Q: The target is a pyridoxamine 5'-phosphate oxidase N-terminal domain-containing protein from unclassified Chloroflexota: MSDAEKREEFLKQGNVAVLATVDTKGRAHAAPIWYLYEGGQFIMATGRGSQKHKNVEAHPDVTLVVDDRTVPYYAVMARGRVEIGPRLTEEERTRMAVRYLGEELGRTYIARTQGENSVSIRLRPRKIIEYSGRAGRREGG

The starting nanobody, numbered sequentially, is: QVQLVESGGGLVQPGRSLRLSCAASGYTISNSQLAWYRQAPGKQRELVASILPSGLELYADSVKGRFTISRDNGKNTVYLQMNSLKPEDTAVYYCNVNKRGYWGQGTQVTVSS

Predicted starting complex, target first:
């Protein structure tokens, strides 16, 4: 399996990611976030006015980290400038919720969050860095 | 090191209650997606409850109305209050943080008359 195929399969597993941002006072901020990875783009959402939203509005250059913290370690760090957009479509929201909560709890989540005021955060990475601990550090990392 | 220690299981009669605890060390749970899973013999591990960083609580239909997930950030502990227990709830219960590979040993819950 090629390195690109391994990365693609890892990103499809749906580990909860960490979005690294900078707050309005220039301090580092890191928070859990759900994502979809489709068409070379990471699709995320956050509440309007949340800390994530404020941070990326002021400082749109971010790093998204998706990792596996079990041995052998593996991580994907996607760096780039995010675009803030309207709330995710119902179809996107559903795919995301089912991915992270399964069909049953995902459906409940969607029903209970219909009225949430959210924005999308879309990242087309300028750079992807990978870390693999299995055979020592190789690419990206 | 991250450690999750589940406790509070036991053998109880149908209709009774148990409260499970999961103490986390080496990791702060306060901004995390927390979950309880269960695994009965010969079955796959299934998600039964989750509490999101927002505070939103979510439950599988099989436990909705009977189980309550909660957390105490000051004690770095997540709980599962299990009321009106049924034989079908018999399983080893595991807590989980951020859908990662951090698993404790679990705590056995057995519901039988």
């Amino acid at each position: 399996m090629s390195d690109a195929e391994k990365r693609e399969e890892f990103l499809k597993q749906g580990n909860v990611a960490v979005l690294a941002t900078v707050d309005t006072k220039g301090r580092a901020h890191a928070a859990p976030i759900w994502y979809l990875y489709e068409g070379g783009q990471f699709i995320m959402a956050t509440g309007r006015g949340s800390q994530k939203h404020k941070n990326v509005e002021a400082h749109p250059d971010v790093t998204l980290v998706v990792d596996d913290r079990t041995v052998p370690y593996y991580a994907v760090m996607a760096r780039g400038r995010v675009e803030i957009g309207p709330r995710l479509t119902e179809e996107e929201r559903t795919r995301m919720a089912v991915r992270y909560l399964g069909e049953e709890l995902g459906r409940t989540y969607i029903a209970r969050t219909q009225g949430e005021n959210s924005v999308s955060i879309r990242l087309r990475p300028r750079k992807i860095i990978e870390y693999s601990g299995r055979a020592g550090r190789r690419e990206g990392g | 090191q991250v450690q999750l220690v589940e406790s509070g299981g036991g053998l109880v009669q149908p209709g009774r209650s148990l409260r499970l605890s999961c103490a986390a060390s080496g990791y702060t749970i306060s901004n995390s997606q927390l979950a309880w899973y269960r695994q009965a013999p010969g079955k796959q591990r299934e998600l039964v409850a989750s509490i999101l960083p927002s505070g939103l609580e979510l439950y599988a239909d099989s436990v909705k109305g009977r189980f309550t997930i909660s957390r105490d950030n000051g004690k770095n502990t997540v709980y599962l209050q299990m009321n009106s227990l049924k034989p079908e709830d018999t399983a080893v219960y595991y807590c989980n943080v951020n859908k990662r590979g951090y698993w404790g040993q679990g705590t056995q819950v057995t519901v039988s008359s």

A: All structures and outcomes here are computed, not measured, so real binding may differ.

Q: The first step pairs p.Gln33Glu in CDR1 with p.Lys99Leu in CDR3. Gln33 hydrogen-bonds to target Trp34, while Lys99 bonds to the backbone of target Gln13 and rests against target Tyr100. Is this harmful or helpful?

A: Very harmful, apparently: no reliable complex is predicted. Glutamate brings a charge and leucine cannot hydrogen-bond through its side chain, so either could be responsible.

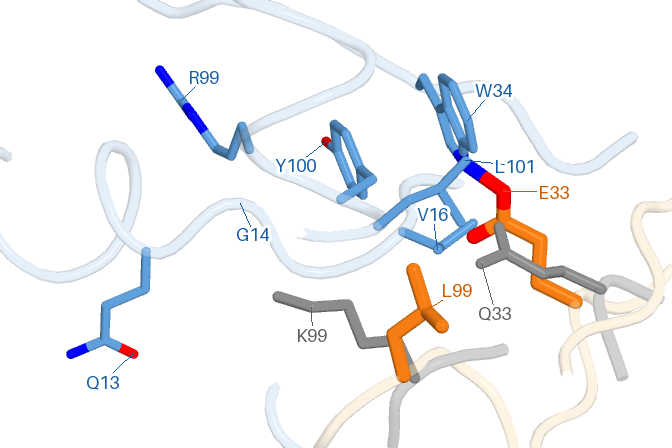
The p.Gln33Glu and p.Lys99Leu swaps near target Gln13, Trp34 and Tyr100, with old side chains gray, new ones orange and target residues blue. Only one of the repeated predictions is pictured each time, with dashes for its possible hydrogen bonds; the text goes by what most predictions agree on, which may be fewer bonds.

Q: In CDR2, Ser50 grazes target Leu101 and Leu105, and Leu58 lies against both, plus Thr108 and Tyr109. How do p.Ser50Tyr and p.Leu58Phe alter the interaction?

A: It is predicted to weaken sharply, with no dependable binding position. Two added rings may crowd this helical surface.

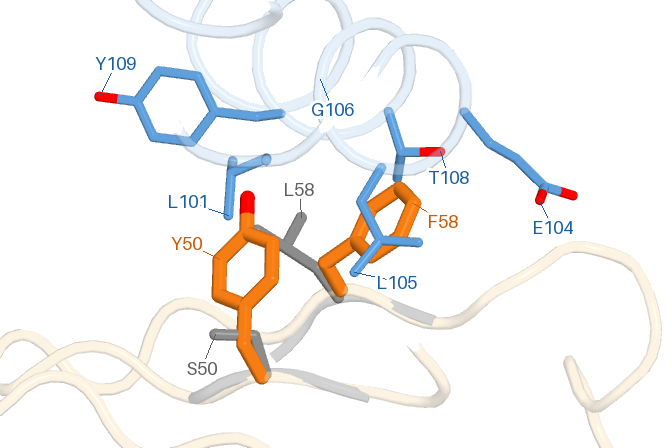
The p.Ser50Tyr and p.Leu58Phe swaps beside target Leu101, Leu105 and Tyr109.

Q: Binder Arg100 forms a salt bridge with target Asp67 and hydrogen-bonds to the backbones of target Val16 and Asp67. Is p.Arg100Tyr, together with p.Leu58Phe, tolerated without loss of affinity?

A: No, predicted affinity falls steeply and the docking becomes uncertain. Tyrosine cannot keep the salt bridge, though Phe58 may equally be the trouble.

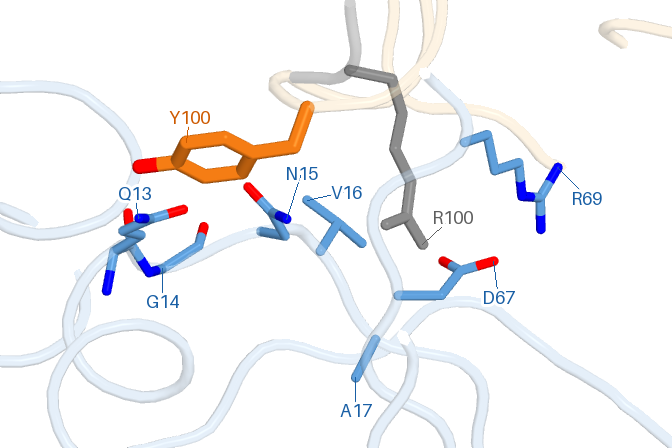
The p.Arg100Tyr swap near target Val16, Asp67 and Arg69.

Q: Tyr27 in CDR1 only brushes target Arg69, much as Ser50 brushes the target's leucines. Are p.Tyr27His and p.Ser50His harmful or helpful?

A: Strongly harmful, apparently, with no convincing complex predicted. Such faint contacts explain little, although position 50 may lack room for a ring.

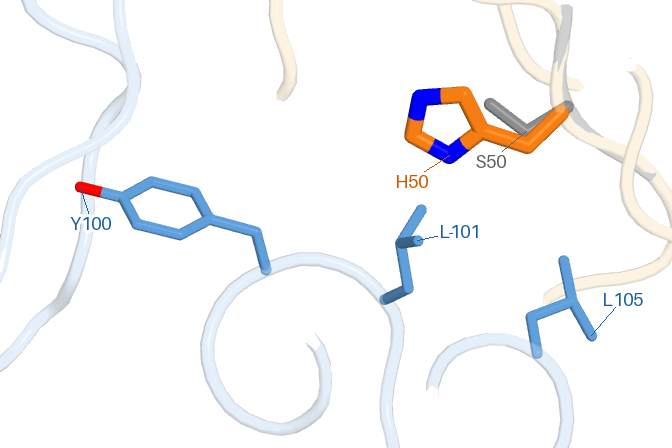
The p.Ser50His swap near target Tyr100, Leu101 and Leu105.

Q: Leu56 in CDR2 rests on target Tyr109 and Arg112. What does p.Leu56Phe do to the interaction when p.Tyr27Ser also removes the ring near target Arg69?

A: The modelled interaction is greatly diminished, and its geometry is unresolved. Phenylalanine might fit poorly in leucine's place, but the two effects cannot be separated.

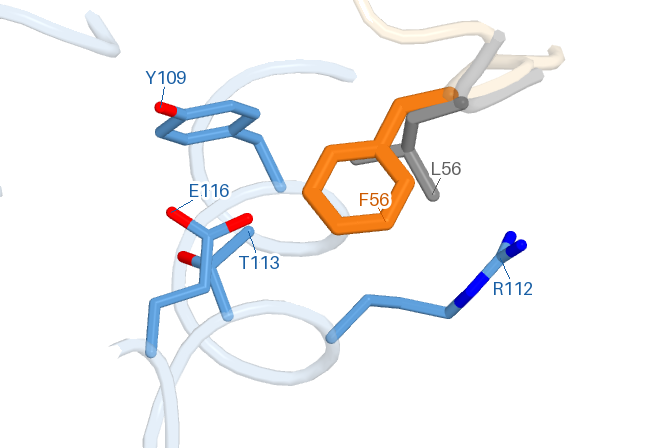
The p.Leu56Phe swap beside target Tyr109 and Arg112.

Q: Are p.Tyr27Trp, near target Arg69, and p.Lys99Asn, by target Gln13 and Tyr100, tolerated without loss of affinity?

A: Yes, predicted affinity even improves, and this becomes the current lead. Trp27 lies against target Arg69, while Asn99 bonds to the backbone of target Gly14 and keeps the Tyr100 contact. Binder Asn31, Gln33 and Arg100 gain packing on target Pro32, Val16 and Asn15, respectively. A broad ring against arginine and a short hydrogen-bonding side chain could both contribute.

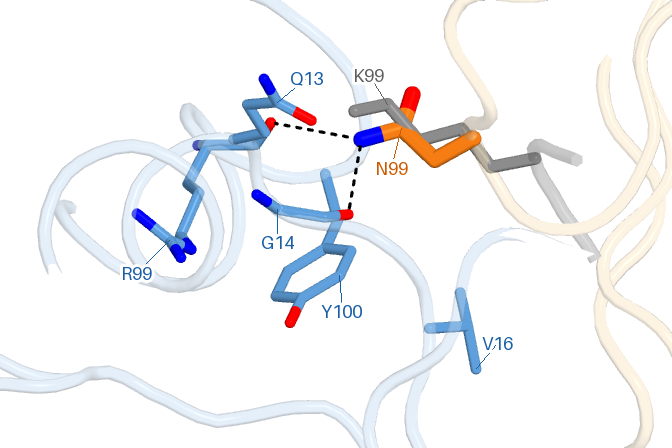
The p.Lys99Asn swap near target Gln13, Gly14 and Tyr100.

Q: In the current lead, binder Arg100 touches target Asn15 and pairs with Asp67, close to the target's positive Arg69. Is p.Arg100Asn harmful or helpful?

A: Neither, apparently: predicted binding is about the same, and the current lead stays. Asn100 only skims that region, and binder Leu52 loses contact with target Trp34. Relief from charge repulsion may offset the missing salt bridge.

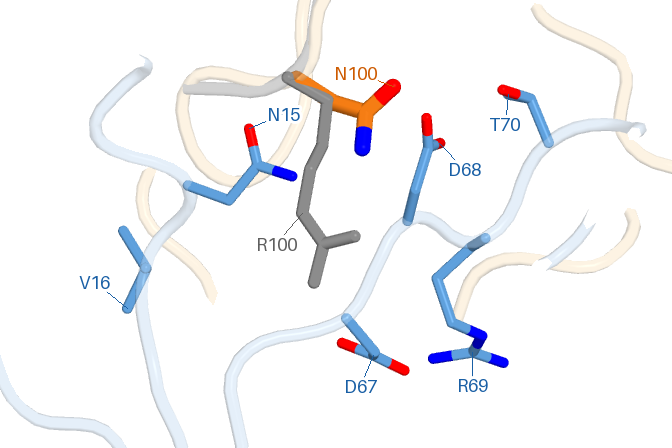
The p.Arg100Asn swap near target Asn15, Asp67 and Arg69.

Q: The backbone of Glu57 in CDR2 bonds to target Arg112. Asn98 in CDR3 nestles against target Val16, with a hydrogen bond between their backbones. How do p.Glu57Lys and p.Asn98Trp change the interaction?

A: It is expected to suffer badly, with no trustworthy arrangement emerging. Lysine could repel the arginine, or tryptophan could push the paired backbones apart.

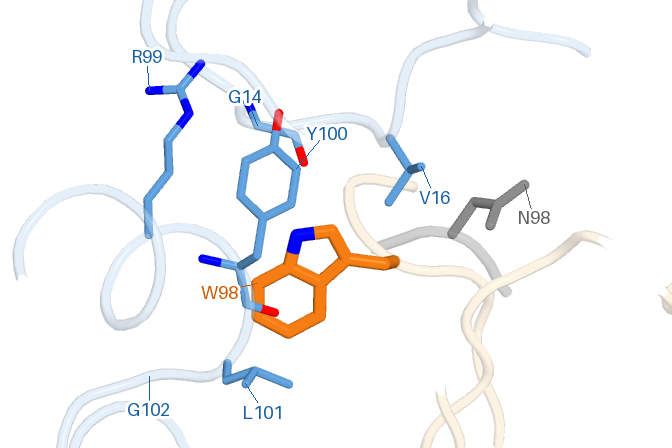
The p.Asn98Trp swap near target Val16, Tyr100 and Leu101.

Q: Is p.Leu56Lys alone tolerated where leucine meets target Tyr109 and Arg112?

A: No, the predicted loss of affinity is large, and the nanobody finds no clear placement. Lysine probably packs less well and puts a positive charge beside the arginine.

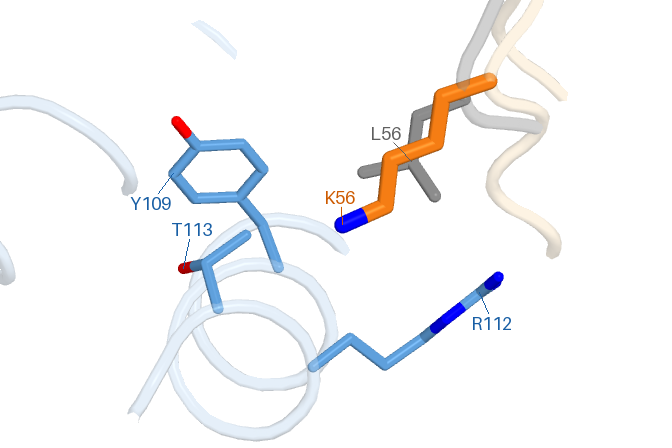
The p.Leu56Lys swap beside target Tyr109 and Arg112.

Q: Gln33 now touches target Val16 and bonds to target Trp34 and the Tyr100 backbone. Leu52 in CDR2 sits against target Trp34 and Tyr109. Are p.Gln33Arg and p.Leu52Ile harmful or helpful?

A: Severely harmful, apparently, leaving the predicted complex in doubt. Arginine may be too long for glutamine's bonds, or isoleucine's earlier branch may disturb the aromatic packing.

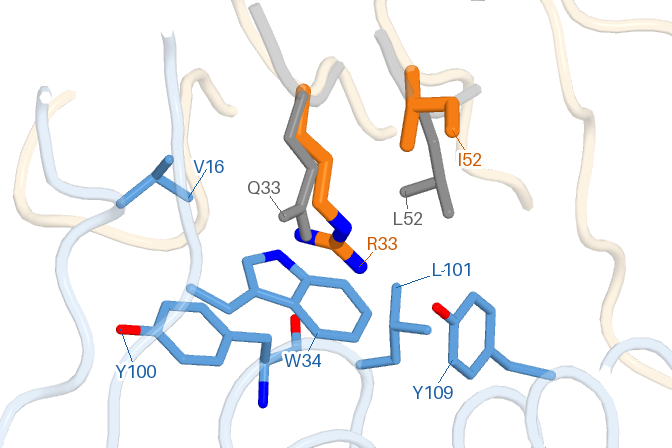
The p.Gln33Arg and p.Leu52Ile swaps near target Val16, Trp34 and Tyr109.

Q: In CDR3, Gly101 hardly reaches target Asn15, and Tyr102 leans on target Thr70. How do p.Gly101Asn and p.Tyr102Val affect the interaction?

A: The predicted interaction is enhanced, and both swaps join the current lead. Asn101 makes no lasting target contact, Val102 still meets Thr70, and binder Arg100 regains a bond to the target's Val16 backbone. The loop may sit better, but the contacts do not show which swap matters.

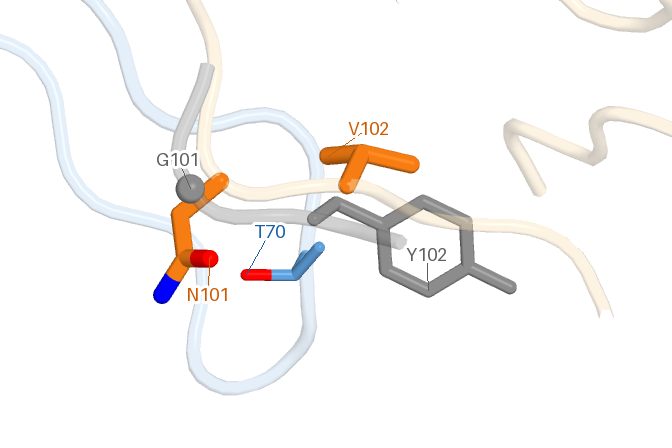
The p.Gly101Asn and p.Tyr102Val swaps with target Thr70.

Q: With Trp27 against target Arg69 and Gln33 bonded to target Trp34 and Tyr100, are p.Trp27Glu and p.Gln33Leu tolerated?

A: No, computed affinity drops heavily, without a credible binding mode. Glutamate could in principle pair with arginine, so leucine's inability to keep glutamine's bonds is the likelier cause, though unproven.

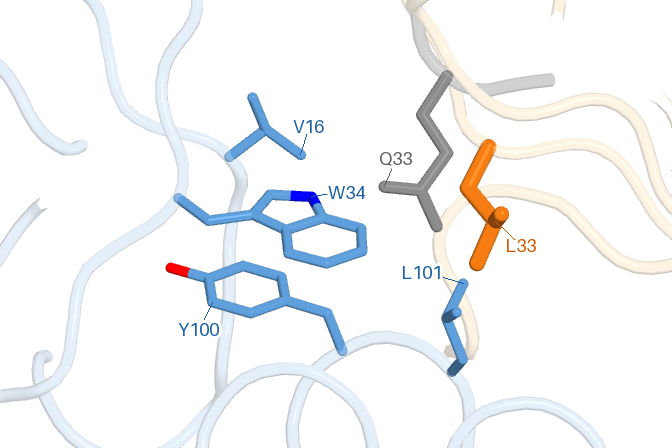
The p.Gln33Leu swap near target Val16, Trp34 and Tyr100.

Q: Is p.Gln33Trp alone harmful or helpful at that same site among target Val16, Trp34 and Tyr100?

A: Very harmful, apparently, with no settled complex predicted. The site seems to need glutamine's size and its amide, which can both donate and accept hydrogen bonds.

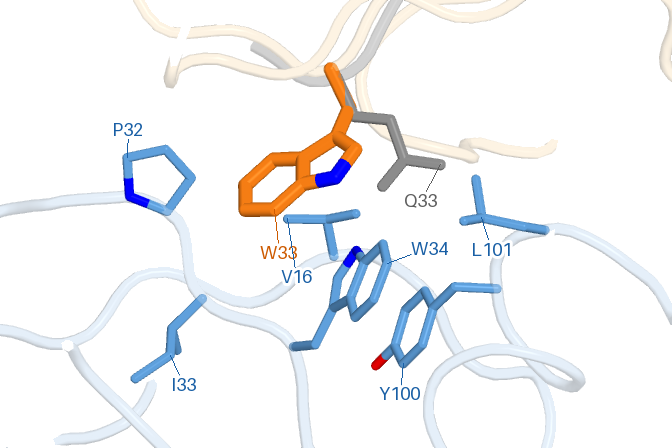
The p.Gln33Trp swap near target Val16, Trp34 and Tyr100.

Q: How does p.Trp27Asp alone alter the interaction, replacing the ring against target Arg69?

A: Predicted binding strengthens, making this the current lead. Asp27 forms a salt bridge with Arg69. Binder Arg100 now packs against that arginine too, giving up its bonds to the target's Val16 and Asp67 backbones and its packing on Asp67, but keeping its salt bridge. The acid probably helps by balancing the nearby positive charges.

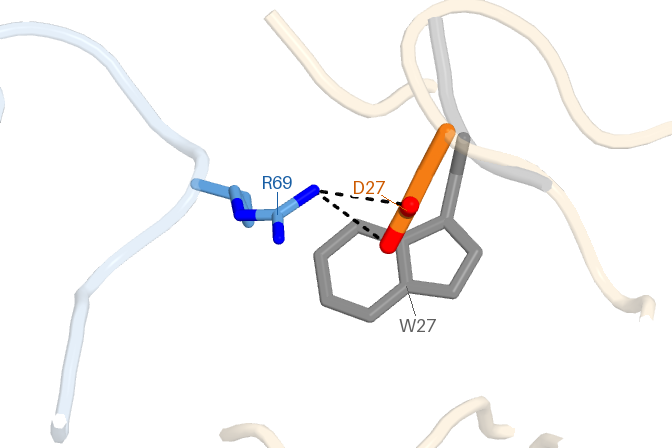
The p.Trp27Asp swap beside target Arg69.

Q: Leu58 still covers target Leu101, Leu105, Thr108 and Tyr109, and binder Arg100 contacts target Asn15, Asp67 and Arg69. Are p.Leu58Phe and p.Arg100Lys tolerated without loss of affinity?

A: No, much predicted affinity is lost, and the placement is unreliable. Lysine keeps the charge, so suspicion falls on Phe58, shared by other poor variants but never tried alone.

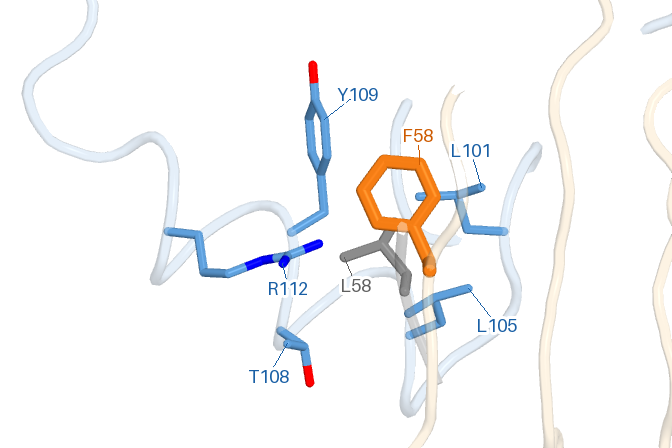
The p.Leu58Phe swap beside target Leu101, Leu105, Thr108 and Tyr109.

Q: At those same two sites, are p.Leu58Ile and p.Arg100Asp harmful or helpful?

A: Markedly harmful, apparently, with no well-defined complex predicted. Aspartate could repel target Asp67, while isoleucine may fit the helical surface less well than leucine.

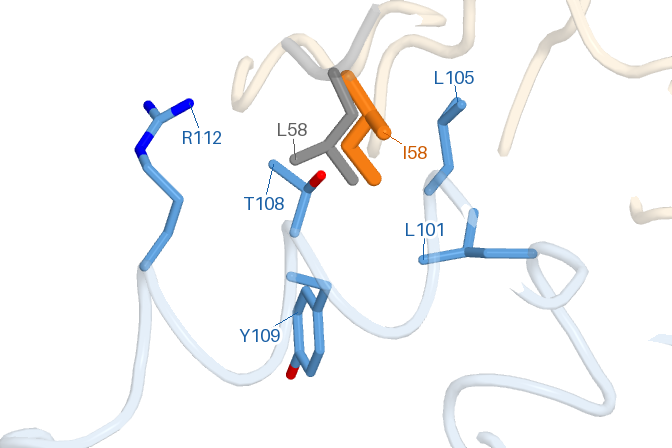
The p.Leu58Ile swap beside target Leu101, Leu105, Thr108 and Tyr109.

Q: Which design comes out best overall?

A: The one carrying p.Tyr27Asp, p.Lys99Asn, p.Gly101Asn and p.Tyr102Val. It is predicted to bind far better than the start, with a confidently modelled interface.

Its sequence is: QVQLVESGGGLVQPGRSLRLSCAASGDTISNSQLAWYRQAPGKQRELVASILPSGLELYADSVKGRFTISRDNGKNTVYLQMNSLKPEDTAVYYCNVNNRNVWGQGTQVTVSS

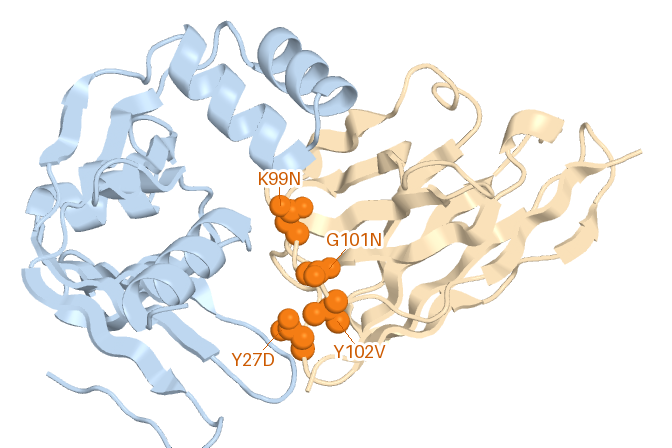
The whole final complex, with the target pale blue, the binder pale orange and side chains that differ from the start as orange spheres.

Q: What does this target want from a binder?

A: The predictions favor leucines at binder positions 47, 52, 56 and 58, covering target Trp34 and the helical surface of Leu101, Leu105, Thr108 and Tyr109. They also favor amides: Gln33 bonding to target Trp34 and the Tyr100 backbone, Asn98 against target Val16, and Asn99 reaching the target's Gly14 backbone.

Target Arg69 is best met by aspartate at binder position 27. Binder Arg100 pairs with target Asp67, although asparagine does about as well in an earlier lead. Asn101 and Val102 are favored as a pair.

The clearest things to avoid are tryptophan at binder position 33 and lysine at 56. Other replacements of Gln33, rings at 50, 56 or 98, and changes to Leu52 or Leu58 also look risky, but that evidence comes only from paired swaps.